Designing a minibinder against a DUF7508 domain-containing protein

The target is an archaeal DUF7508 domain-containing protein, possibly just one domain of it. Its binding site spans helices, strands and loops, mixing aromatic side chains with charged ones of both signs.

Target sequence: MIMEFTYYPYVAKNVEKVEKRWGVYKLANRSKRILFIGRGNIKKHLPKHLPDGPAPAEDVEYFSVEYYDSGEEAFKAWEEAMEEFFDRNGTYPKYNKPLK

Starting binder, 93 residues: SVEEEIIMELMGYFDEEDRELLRELLELLRRIIKAIEGGREPDSADVNRFFFIIYQLVRRLRKRGTPVSDEAEKILYEIVKRIDDALDDDDDD

Computed backbone of the complex, before any changes:
Amino acid sequence: MIMEFTYYPYVAKNVEKVEKRWGVYKLANRSKRILFIGRGNIKKHLPKHLPDGPAPAEDVEYFSVEYYDSGEEAFKAWEEAMEEFFDRNGTYPKYNKPLK
Amino acid sequence: SVEEEIIMELMGYFDEEDRELLRELLELLRRIIKAIEGGREPDSADVNRFFFIIYQLVRRLRKRGTPVSDEAEKILYEIVKRIDDALDDDDDD
Repeated sequence: MIMEFTYYPYVAKNVEKVEKRWGVYKLANRSKRILFIGRGNIKKHLPKHLPDGPAPAEDVEYFSVEYYDSGEEAFKAWEEAMEEFFDRNGTYPKYNKPLK
Repeated sequence: SVEEEIIMELMGYFDEEDRELLRELLELLRRIIKAIEGGREPDSADVNRFFFIIYQLVRRLRKRGTPVSDEAEKILYEIVKRIDDALDDDDDD
């Protein structure tokens, strides 16, 4: 049985509830297609993409978060998420910029 | 900086194509460190690109699978830890 990610509407009231913890987050469009896979301190980084943030992403409608106990664990989880996305789609998410 | 010296040392571990990625990594690092030392938030695009390049370099090293590439991979993870510590070393507002 394949478990689906839990996605929440990407709005300030939901984003402000996230914890100051290491983690991996995914931003998705209305069709829940992943647009960006981010990592780091979730409380610090996730809000950056809101419309009033420093790096807004207009077509983001949903997000998911997975917390980890350390930056190292989060980075390795992020690597796995990036590799899984690439294996499935043949490219990286829109906002993760592919290599030349 | 210590991070710059580490990246420059890594250039001896990689072939010519990978060294271009390392040079870009070094330029990104300089911008990120300059922002942090100036009390400013680093550009999110620079930070994202920085970690993406590290991810790509680790992938290339894993495909080689030699003892030299294993050593370089550990060095790349040390850079990740140092930059994450610097990025998250700001006090909570």

Nothing here is measured: every structure and every effect on binding is a model's prediction. Each variant makes substitutions in the binder and is compared with the best design so far, initially the starting one.

1. Is the variant with Phe51 to Lys and Asp84 to Glu better, worse or tied? Far worse, by prediction. In helix 3, Phe51 lies against target Arg39 and Phe75, whereas lysine loses Phe75 and brings a positive charge near the arginine. In helix 4, Glu84 keeps aspartate's salt bridge to target Arg39 but leaves target Trp22. Either substitution could be responsible, and neither is kept.

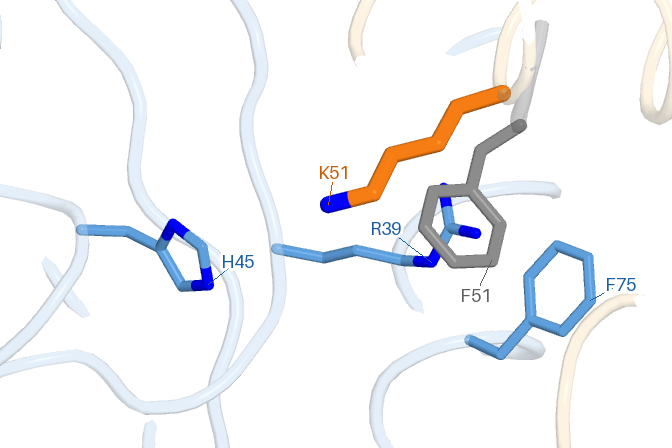
Phe51 to Lys, with the old side chain gray, the new one orange, and target Arg39, His45 and Phe75 blue. Here and below, any dashes link polar atoms that lie close in one sampled model; the discussion ignores those that don't recur across predictions.

2. With Ser44 to Thr and Phe51 to Ser, does the binder become less sticky? No, it is predicted to be stickier. Thr44 rests on target Ala55, which serine only grazes. Ser51 gives up target Phe75 but hydrogen-bonds to target Arg39 and meets Trp78, suggesting that a small hydroxyl suits this spot, though the credit cannot be divided. Binder Asp88 also gains a hydrogen bond to target Asn41. Both substitutions carry forward.

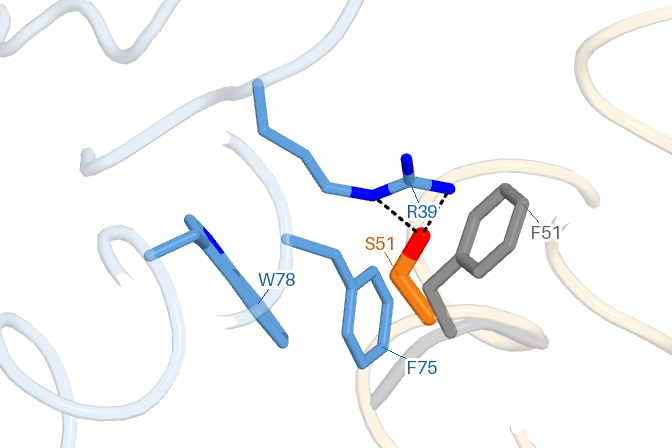
Phe51 to Ser, with target Arg39, Phe75 and Trp78.

3. Do Glu41 to Phe and Leu87 to Asn weaken binding? No, predicted binding looks unaffected. Loop residue 41 trades salt bridges with target Lys44 and Lys48 for packing against His45 and Lys48. Position 87 loses its backbone hydrogen bond to target Lys44. The new packing may offset these losses, or the polar contacts may be worth little. The variant is set aside.

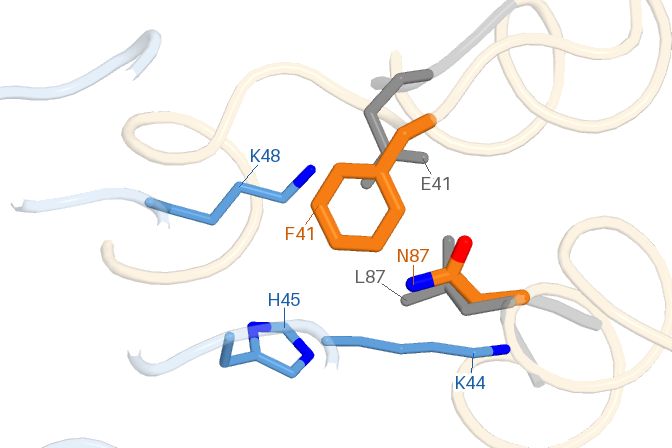
Glu41 to Phe and Leu87 to Asn, with target Lys44, His45 and Lys48.

4. Does the variant with Ser51 to Gln and Tyr55 to Arg retain, exceed or fall short of the binding of the best design so far? It is predicted to fall far short, and is dropped. Beforehand, Ser51 bonds to target Arg39, and Tyr55 nestles among target Trp78, Glu79, Met82 and Tyr92. The variant cannot be placed reliably on the target, so its contacts are unknown. Crowding at 51 or a charge in the largely nonpolar niche around 55 are plausible causes.

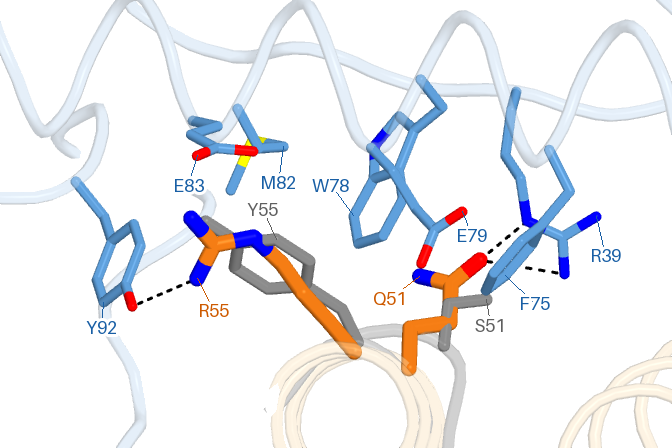
Tyr55 to Arg and Ser51 to Gln, with target residues including Arg39, Trp78, Met82 and Tyr92.

5. Do Glu41 to Lys and Tyr77 to Phe make the binder bind better? No, modelled binding is worse. Lys41 forfeits the salt bridges to target Lys44 and Lys48. Tyr77 lies along target Phe75, Lys76 and Glu79 and hydrogen-bonds to that glutamate, while Phe77 holds no lasting contact. The hydroxyl may anchor the ring, although the charge reversal at 41 could also hurt. Neither is kept.

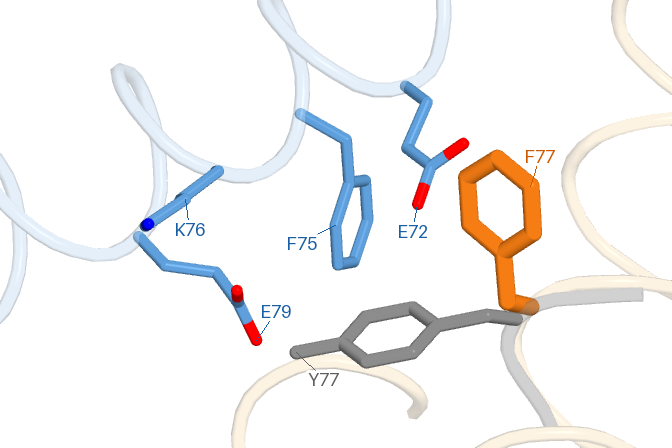
Tyr77 to Phe, with target Glu72, Phe75, Lys76 and Glu79.

6. Which describes Asp84 to Asn with Asp91 to Asn: better, worse or a tie? A predicted tie. Asn84 stays against target Trp22, replaces the salt bridge to Arg39 with a hydrogen bond, and adds another to the backbone of target Gly71. Asn91 moves from target Lys44 to Trp22. A charge at 84 therefore seems dispensable when size and hydrogen bonding are preserved. Both aspartates remain.

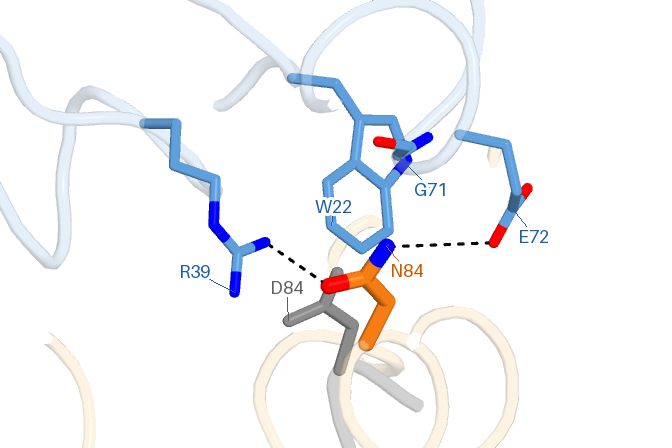
Asp84 to Asn, with target Trp22, Arg39, Gly71 and Glu72.

7. With Asn48 to Ser and Phe52 to Met, does the binder lose some grip? No, it is expected to hold about equally well. The shorter Ser48 only brushes target Phe36, where asparagine makes fuller contact. Met52 covers target Met82 and Tyr92 as phenylalanine does, so a flexible hydrophobic chain apparently can stand in for the ring. The best design so far is unchanged.

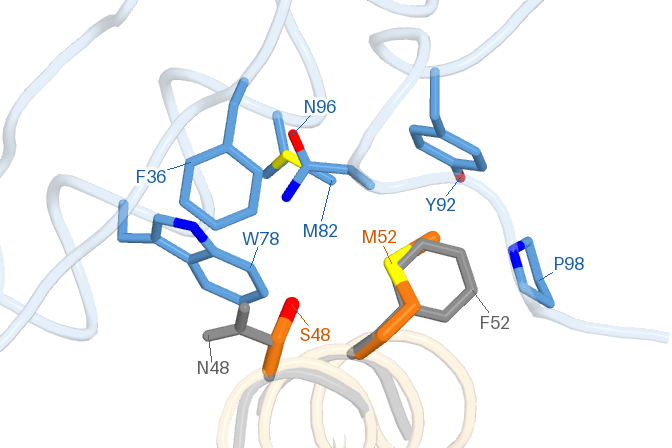
Phe52 to Met and Asn48 to Ser, with target residues including Phe36, Met82 and Tyr92.

8. Do Arg59 to Gln and Asp84 to Glu weaken binding? Yes, greatly, in the prediction. Neutral Gln59 loses the salt bridge to target Glu83, and nearby hydrogen bonds from binder Tyr55 to target Glu83 and binder Gln56 to target Tyr92 disappear. Glu84 again pairs with target Arg39 while slipping off Trp22. Both sites may contribute, and the variant is discarded.

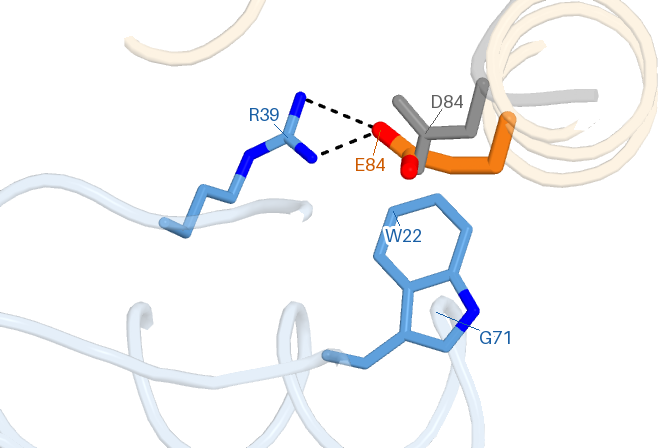
Asp84 to Glu, with target Trp22, Arg39 and Gly71.

9. Does Val80 to Ala with Asp84 to Glu match, surpass or trail the best design so far? Its computed binding trails far behind, so neither is kept. Ala80 still touches target Phe75, and Glu84 keeps both target Trp22 and Arg39, so these contacts explain little. Elsewhere, binder Asp88 loses its bond to target Asn41. Every variant with Glu84 has fared badly, which suggests its extra length is unwelcome, though it is never tested alone.

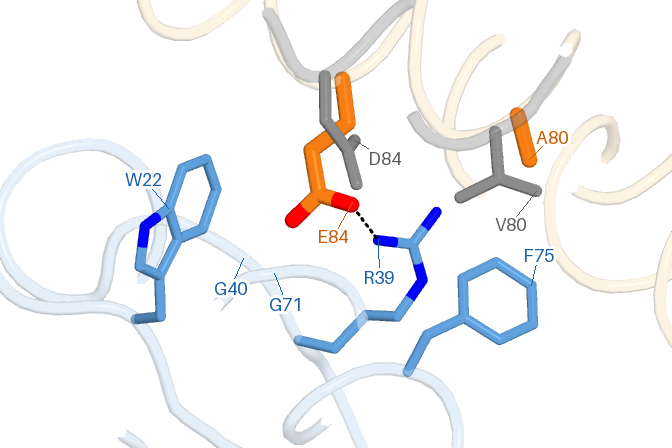
Asp84 to Glu and Val80 to Ala, with target residues including Trp22, Arg39 and Phe75.

10. Do Glu41 to Val and Tyr77 to Glu improve binding? No, predicted binding is worse. Val41 cannot form the salt bridges to target Lys44 and Lys48. Glu77 abandons tyrosine's packing and puts a negative charge beside target Glu79, its former hydrogen-bond partner. Since variant 3 tolerates losing Glu41, position 77 is the likelier cause. The variant is dropped.

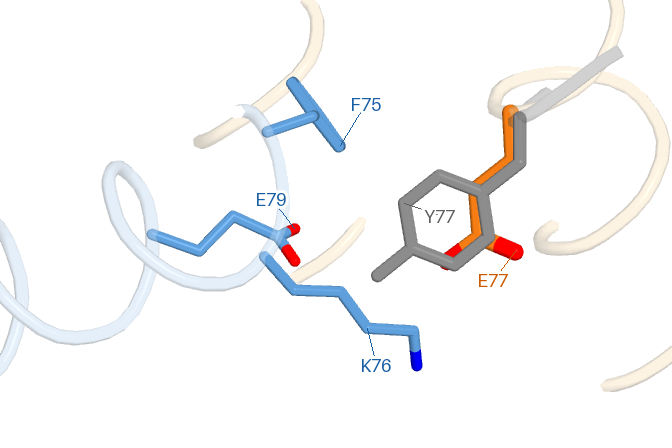
Tyr77 to Glu, with target Phe75, Lys76 and Glu79.

11. Is Ser51 to Ala with Asp84 to Arg better, worse or tied? Far worse, as modelled. Ala51 keeps target Trp78 but has no hydroxyl for Arg39. Arg84 leaves target Trp22 and Arg39 and lies against Gly71 instead. The target arginine thus loses both partners, and a new hydrogen bond from binder Asn48 apparently cannot compensate. Neither substitution is kept.

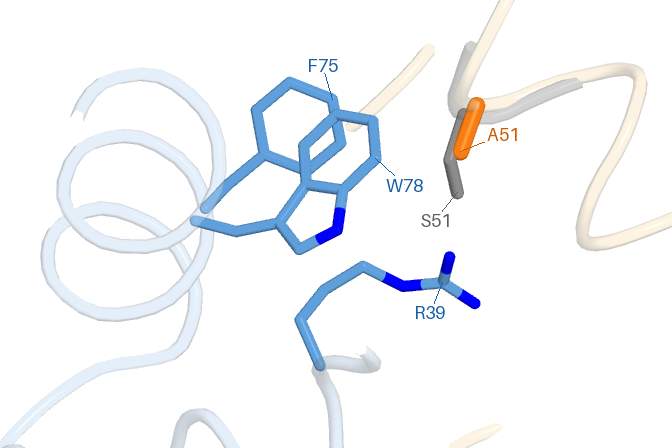
Ser51 to Ala, with target Arg39, Phe75 and Trp78.

12. With Ile54 to Ala and Arg59 to Lys, does the binder become less sticky? Yes, it is predicted to, and the variant is set aside. Ala54 scarcely reaches target Phe75, against which isoleucine sits. Lys59 preserves the salt bridge to target Glu83 and adds a hydrogen bond to target Tyr92. Lost hydrophobic bulk at 54 is the more natural explanation, although the pair does not isolate it.

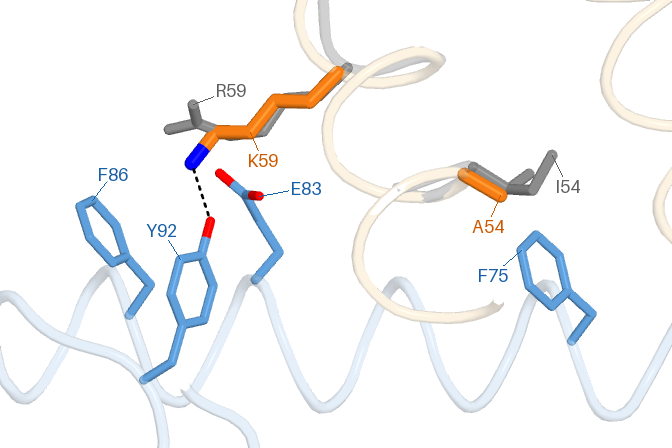
Arg59 to Lys and Ile54 to Ala, with target Phe75, Glu83, Phe86 and Tyr92.

13. Do Tyr55 to Phe and Asp88 to Trp weaken binding? No, they are predicted to strengthen it. Phe55 loses the hydrogen bonds to target Glu83 and Tyr92 but fits against both, along with Trp78, Glu79 and Met82. Asp88 touches target Trp22 and bonds to Asn41, whereas Trp88 spreads across target Lys20, Arg21, Trp22 and Asn41. Broader packing probably outweighs the lost hydrogen bonds, with each substitution's share unknown. Both carry forward.

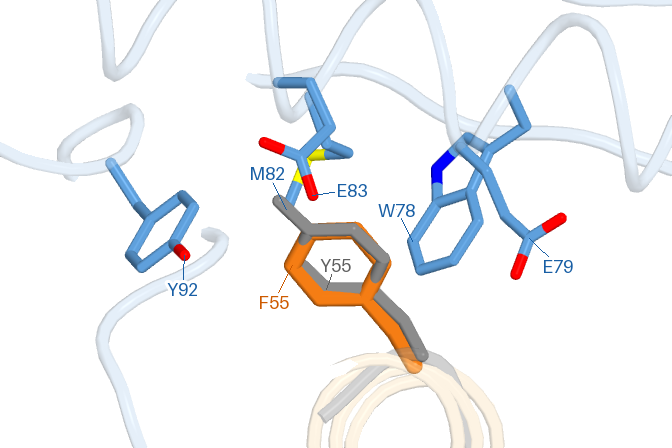
Tyr55 to Phe, with target Trp78, Glu79, Met82, Glu83 and Tyr92.

14. Does Met8 to Lys with Phe52 to Tyr retain, exceed or fall short of the binding of the best design so far? It is predicted to retain it. Position 8, in helix 1, has no stable target contact with either side chain. Tyr52 keeps target Met82, Tyr92 and Pro98 and also reaches Asn96, without evident benefit. Neither is adopted.

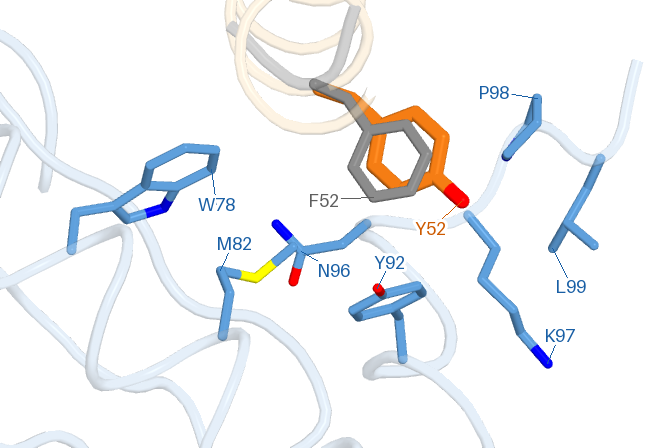
Phe52 to Tyr, with target residues including Met82, Tyr92, Asn96 and Pro98.

15. Do Leu87 to His and Asp92 to Ile make the binder bind better? No, computed binding stays about the same. His87 keeps the hydrogen bond to target Lys44, which uses the binder's backbone and so need not depend on leucine. Ile92 gives up a salt bridge to target Lys20, perhaps cheaply because it lies in the binder's terminal loop. The variant is not kept.

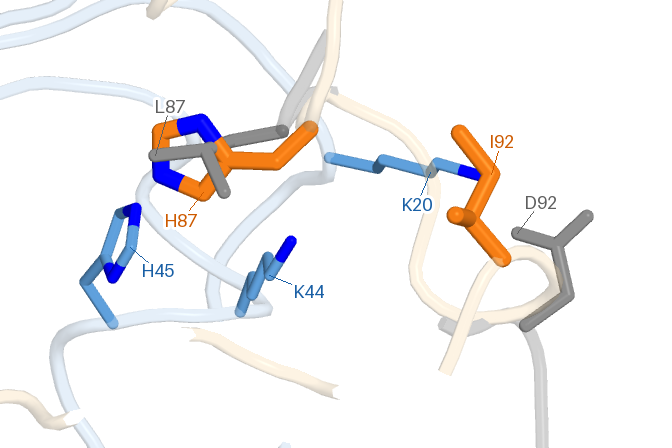
Leu87 to His and Asp92 to Ile, with target Lys20, Lys44 and His45.

16. Is Lys81 to Gln with Asp85 to Phe better, worse or a tie? The prediction is a tie. Gln81 loses lysine's salt bridge to target Glu72, and position 85 only skims target Trp22 either way. A salt bridge appears between binder Arg62 and target Glu79, which may balance the loss. Neither substitution is adopted.

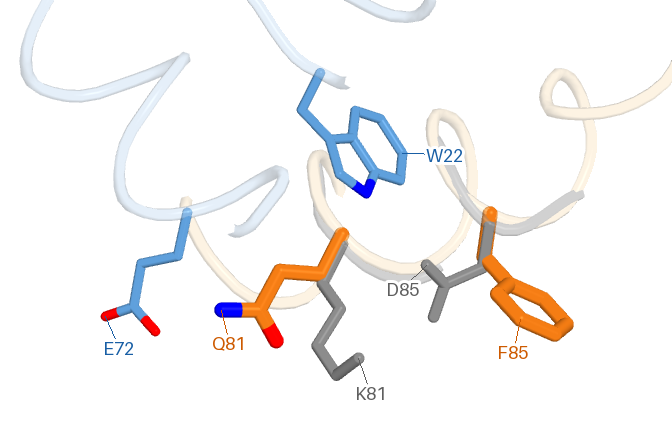
Lys81 to Gln and Asp85 to Phe, with target Trp22 and Glu72.

The best design overall is variant 13, carrying Ser44 to Thr, Phe51 to Ser, Tyr55 to Phe and Asp88 to Trp. It is predicted to bind far better than the start, with a confidently modelled interface.

Final sequence: SVEEEIIMELMGYFDEEDRELLRELLELLRRIIKAIEGGREPDTADVNRFSFIIFQLVRRLRKRGTPVSDEAEKILYEIVKRIDDALWDDDDD

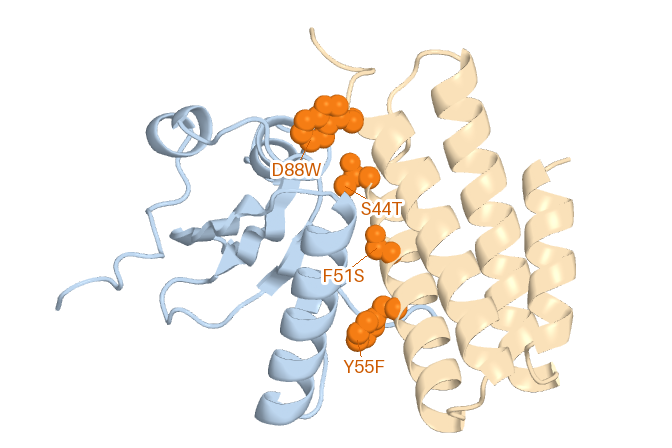
The whole final complex, with the target pale blue, the binder pale orange and the side chains that differ from the start as orange spheres.

The predictions favor an interface carried by binder helices 3 and 4, though paired substitutions make each position's role an inference. On helix 3, they favor threonine at 44 against target Ala55, a small hydrogen-bonding residue at 51 beside target Arg39, and phenylalanine at 55 among target Trp78, Met82 and Tyr92. Position 52 accepts phenylalanine, methionine or tyrosine. Position 54 appears to need hydrophobic bulk for target Phe75, and 59 a positive charge for target Glu83.

On helix 4, they favor tyrosine at 77 bonding to target Glu79, valine retained at 80, aspartate or asparagine at 84 beside target Trp22 and Arg39, and tryptophan at 88 over target Lys20 to Trp22. Binder positions 48, 81, 85, 87, 91 and 92 tolerate the substitutions tried. The predictions argue against glutamate or arginine at 84, lysine or glutamine at 51, arginine at 55, alanine at 54, and giving up the tyrosine at 77.